Substitutions in a minibinder against glutathione-specific gamma-glutamylcyclotransferase

A tryptophan on a surface strand marks the binding site on this target, a glutathione-specific gamma-glutamylcyclotransferase from Alphaproteobacteria. Around it lie a proline, several glycines and a rim of charged side chains. All structures and effects described here come from a structural model and remain unverified predictions.

Target sequence: MAGWRQGSDLWVFAYGSLMWNPDFGHAEARTAKLWGYHRAMCILSYQWRGTPQRPGLVMGLDRGGSCRGRAFRVAAPQVPEVMEQVYRREMPTGVYIPRFLPAVLDDGRRAEVWAFVARRDHPQYLGGAGPEQQAALIRQGHGQAGPCRDYLANTIAQMEMLGLGGESLRRLLLLVDGG

Starting design, a 77-residue minibinder: QKFKFKKLTDKEWDEIYDLAKEYKDKNPDVYFAIFEVIDLFSKGLSPEQLKYKLEKKKGLSEEKRKALLKIIKILFK

The binder meets the site with helices 1 and 2. From helix 2, F32, F35 and E36 cover target W35 and P102 between them, while helix 1 reaches target R63, R120, E112 and R5. Every substitution is in the binder, and each step is compared with the current lead, initially the starting design.

The first step makes F32R and D39Q in helix 2. F32 packs against target P102, R110 and A111, and D39 lies on target W35 and pairs with K33. Once these substitutions are introduced, the predicted interaction weakens sharply, and they are dropped. The model finds no reliable placement for the variant. A positive charge beside target R110 may be unfavorable, although D39Q could also contribute.

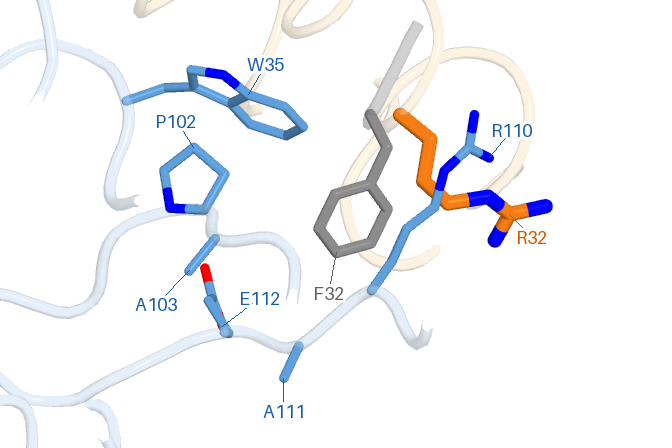
F32R, overlaid on the earlier design's pose near target P102, R110 and A111, with the old side chain gray, the new one orange and target residues blue. The close-ups each come from a single predicted structure, whose polar contacts are dashed; the description keeps to bonds found in a majority of the models.

Next come K24R in helix 1 and F35Y in helix 2. K24 forms a salt bridge with target E112, and F35 rests on target W35 and P102. The change greatly increases predicted affinity, and the variant becomes the current lead. R24 keeps the bridge and adds hydrogen bonds to the target's G3 backbone and R5, despite sharing a charge with R5. Y35 extends to target G36 and L101, while binder Y17 gains hydrogen bonds to the target backbone at G36 and G64. Arginine's broad polar tip and tyrosine's longer reach may both help.

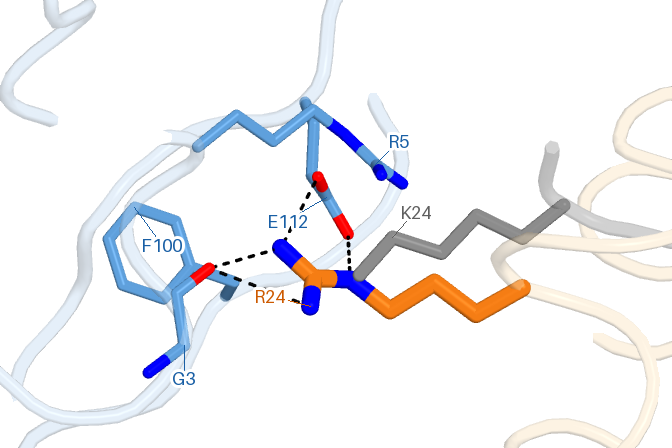
K24R beside target G3, R5, F100 and E112.

The following step pairs E36M with F76Y. E36 lies against target W35, whereas F76, in helix 4, has no lasting contact with the target. Carrying both, the binder is expected to attach more firmly, and they join the current lead. M36 still touches W35, and Y76 stays off the interface. A flexible, nonpolar methionine plausibly suits the indole ring better than a carboxylate does, though a contribution from Y76 cannot be excluded.

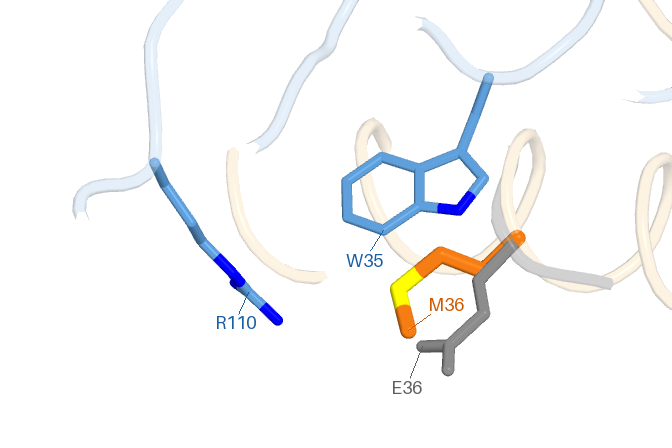
E36M with target W35 and R110.

R24E, M36D, I38V and D39N are then made together. R24 pairs with target E112, M36 covers W35, I38 touches G64, and D39 bonds to K33 and S66. Against the current lead, the variant is predicted to be a far poorer binder and is set aside. No dependable pose emerges. Acids facing target E112 and W35 are plausible causes, but the effects cannot be separated.

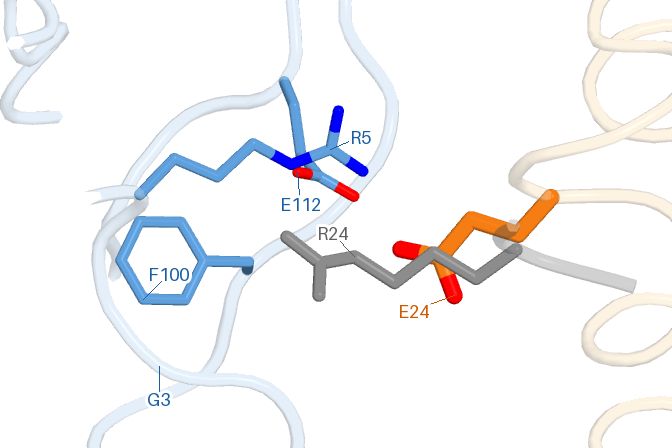
R24E near target G3, R5, F100 and E112.

Another step combines Y17F, R24W, Y35N and D39N. Y17 hydrogen-bonds to the target backbone at G36 and G64, Y35 spans target W35 to P102, and R24 and D39 make salt bridges with target E112 and K33. The set appears highly detrimental to modelled binding and is not kept. The complex has no well-defined arrangement, perhaps because a hydroxyl, a central ring and the bridging charges disappear at once.

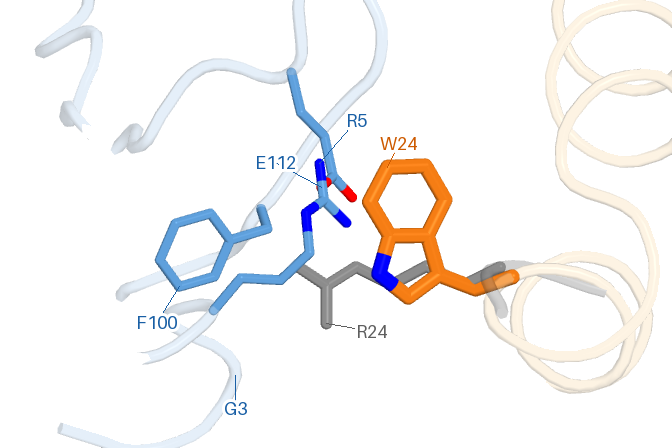
R24W, overlaid on the earlier design's pose, with target G3, R5, F100 and E112.

R24K and Y31R alter the residues that share target E112. R24 also touches target G3 and F100, while Y31 lies on target P102 and hydrogen-bonds to E112 and the F100 backbone. When both are applied, binding is predicted to weaken, so the current lead stays. R31 takes over the salt bridge with E112 but leaves P102, and K24 loses E112. Moving the bridge apparently does not make up for the lost packing.

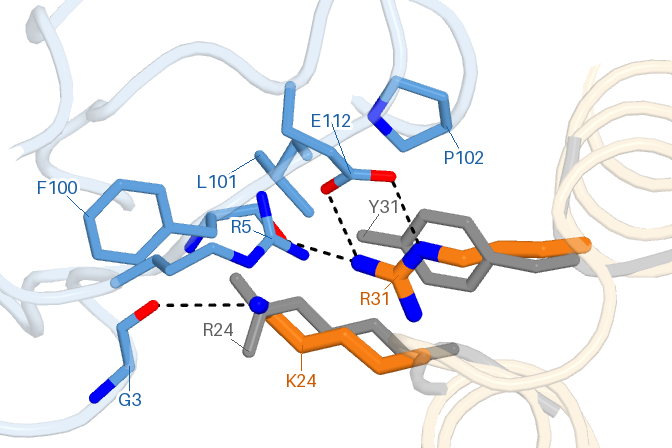
Y31R and R24K around target G3, F100, P102 and E112.

The next substitutions are T9N, in a loop that only grazes target R63, and I38L, where the isoleucine sits against target G64. With these in place, the modelled interaction weakens greatly, and neither is retained. N9 makes no persistent contact, L38 merely brushes target G36 and G65, and binder S42 loses its hydrogen bond to the G65 backbone. Leucine's different branching may fit this glycine-rich surface poorly, but such small shifts do not explain the size of the loss.

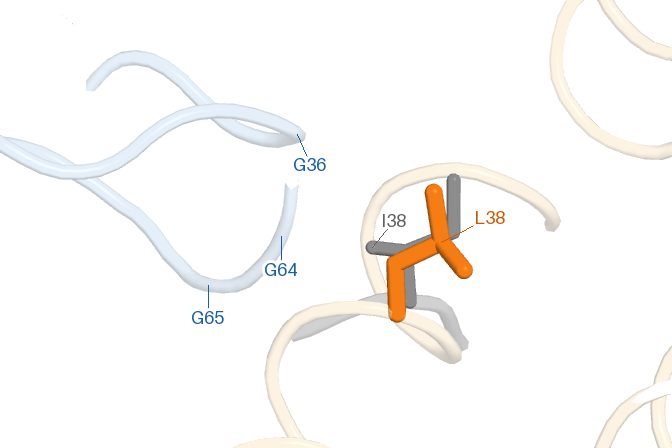
I38L beside target G36, G64 and G65.

D10S is then tested with Y31W. D10 forms salt bridges with target R63 and R120, and Y31 bonds to target F100 and E112. The change leaves predicted affinity about the same and is not adopted. S10 hardly reaches the arginines, while W31 trades hydrogen bonds for packing across target F100, L101, P102 and E112. Either the lost polar contacts matter little or the larger ring offsets them.

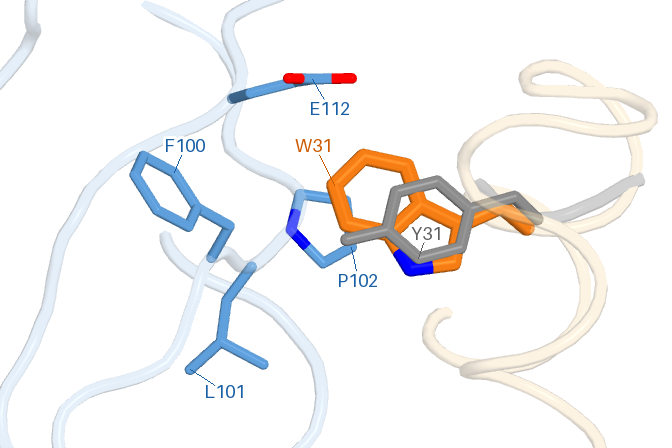
Y31W against target F100, L101, P102 and E112.

Y31L and Y35M replace the tyrosines that lie on target P102, of which Y35 also covers W35, G36 and L101. Carrying these, the binder is expected to attach with roughly equal firmness, and the current lead is kept. L31 touches only P102, while M35 reaches target W35, G36, Y37 and P102. This suggests that nonpolar coverage here can stand in for the rings and their hydroxyls.

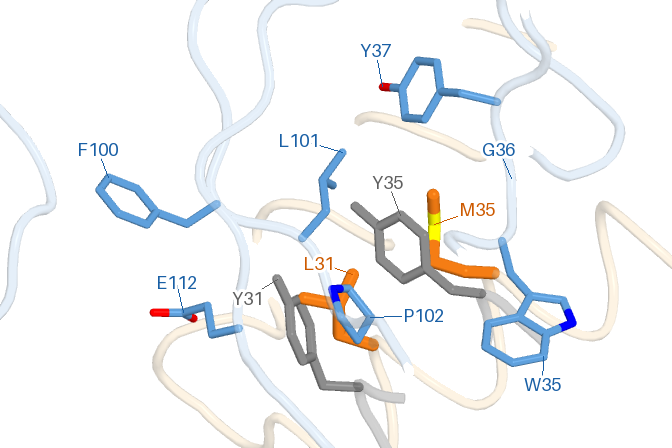
Y35M and Y31L near target W35, G36, Y37 and P102.

D39Y and K43R lie further along helix 2. D39 pairs with target K33 and hydrogen-bonds to the side chain and backbone of S66, while K43 sits near the similarly charged K33. The variant is predicted to be a poorer binder than the current lead and is discarded. Y39 packs into the same region and hydrogen-bonds to K33, but loses the salt bridge and the bonds to S66. R43 makes no stable contact. A short carboxylate probably fits this polar spot better than a ring.

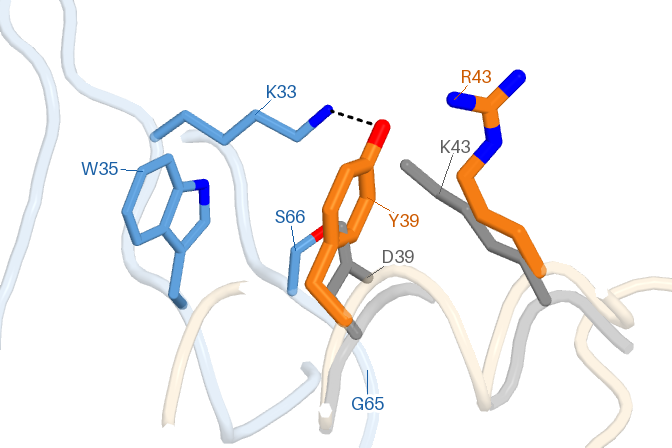
D39Y and K43R with target K33, W35, G65 and S66.

The next step makes R24Y and K43P, replacing the arginine that links target G3, F100 and E112 and the lysine near target K33. The pair appears strongly detrimental to predicted binding and is dropped. Y24 hydrogen-bonds to target R5 and E112 but offers no salt bridge, and binder Y17 loses packing against target G36 and R63. P43 does not engage the target and may distort helix 2, so either substitution could be responsible.

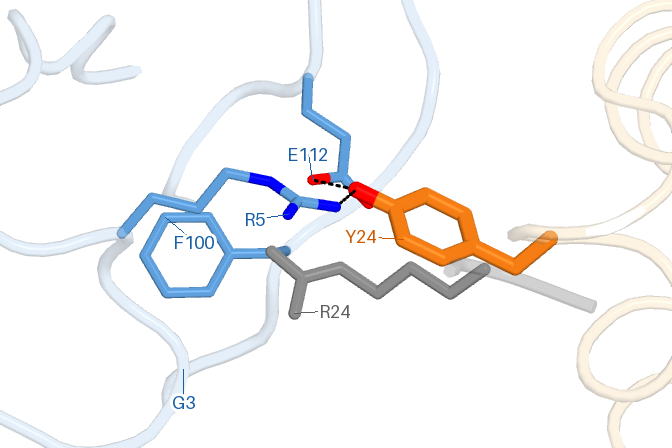
R24Y among target G3, R5, F100 and E112.

P28E, F32Y, S42Y and L75I follow. P28 and L75 have no sustained target contacts, F32 packs against target W35, P102 and R110, and S42 bonds to the target's G65 backbone. When these are applied, binding should strengthen according to the model, and the variant becomes the current lead. E28 forms a salt bridge with R110, and Y32 keeps its packing while hydrogen-bonding to the target backbone at A103 and A111. Y42 covers target H38, G64 and G65 and bonds to H38, while I75 remains away from the target. The added contacts probably act together, outweighing losses that include the bridge from binder D39 to target K33.

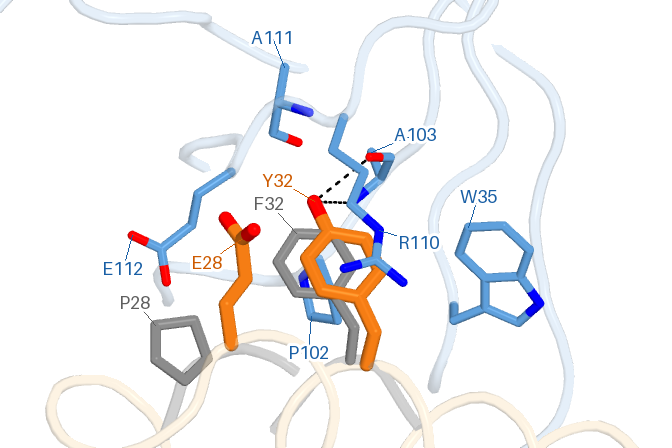
F32Y and P28E beside target W35, P102, A103, R110 and A111.

F3Y and M36E change a loop residue with no regular target contact and the methionine on target W35. Once they are introduced, the computed interaction weakens, and both are rejected. Y3 stays off the interface, and E36 still lies on W35. The result mirrors the earlier gain with E36M and supports a nonpolar preference here, although each comparison includes a second substitution.

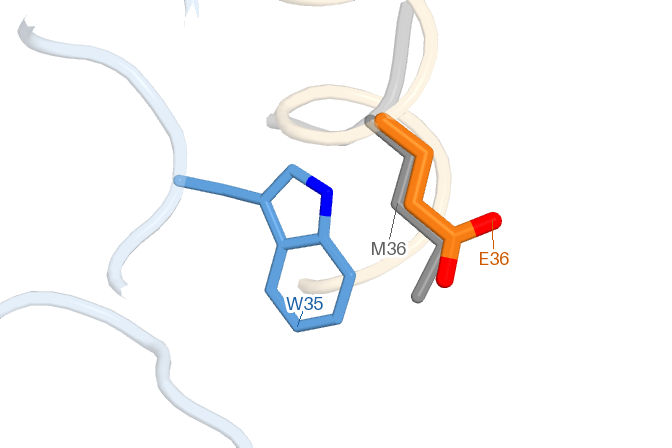
M36E against target W35.

R24Q, Y31F, M36F and I38Y are made next. R24 and Y31 bond to target E112, M36 touches W35, and I38 now rests on G36. Together they greatly decrease predicted affinity, leaving the current lead in place. The model cannot settle on a bound position. Lost polar contacts with E112 and crowding by the new rings near W35 are both possible reasons.

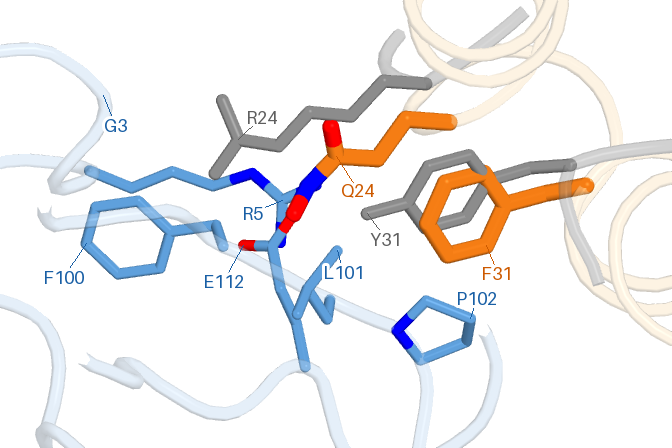
R24Q and Y31F near target G3, R5, F100, P102 and E112.

A further step combines D10E, R24L, Y31M and Y35L. D10 pairs with target R63 and R120, R24 with E112, and both tyrosines lie on target P102. With these substitutions, the binder is expected to attach far less firmly, and none is carried forward. E10 preserves its bridges, and M31 and L35 still touch P102. L24, however, only skims E112, and binder D25 loses its bridge to target R5. Since other aliphatic residues are tolerated at positions 31 and 35 in an earlier step, losing R24 is the likeliest cause, though it is not isolated.

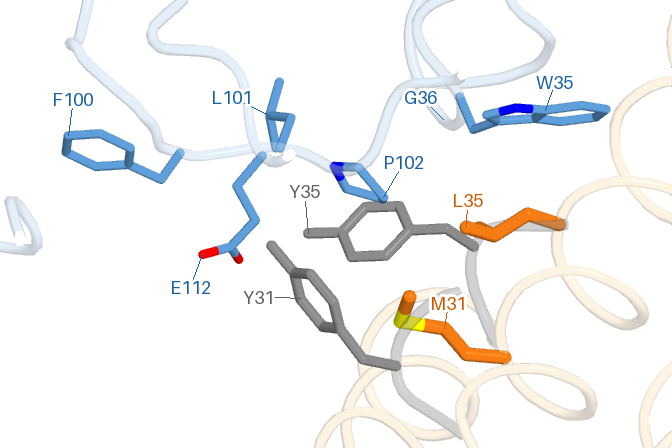
Y35L and Y31M with target W35, G36, L101, P102 and E112.

The best design overall carries K24R, P28E, F32Y, F35Y, E36M, S42Y, L75I and F76Y. It is predicted to bind far better than the starting design, with a confidently modelled interface.

Final sequence: QKFKFKKLTDKEWDEIYDLAKEYRDKNEDVYYAIYMVIDLFYKGLSPEQLKYKLEKKKGLSEEKRKALLKIIKIIYK

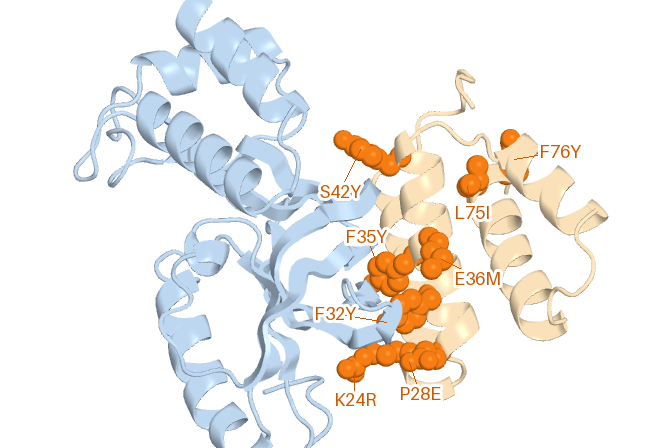
The final complex, with the target pale blue, the binder pale orange and side chains that differ from the start shown as orange spheres.

The predictions favor a binder that covers target W35 and P102 with aromatic or other hydrophobic side chains at positions 31, 32, 35 and 36. Tyrosine suits position 32, where it reaches the target backbone, and methionine suits position 36. Positions 31 and 35 accept tyrosine or, together, leucine and methionine. Around this core, the favored design places arginine at 24 against target E112 and G3, acids at 28 and 29 against R110, and aspartate at 39 against S66. Tyrosines at 17 and 42 and isoleucine at 38 meet the target's glycine-rich surface.

The predictions argue against replacing R24, since every variant without it after its introduction fares worse. They also disfavor an acid at 36, arginine at 31 or 32, proline at 43, and changes to I38 or D39. These preferences all come from grouped substitutions, so the weight of each position remains an inference.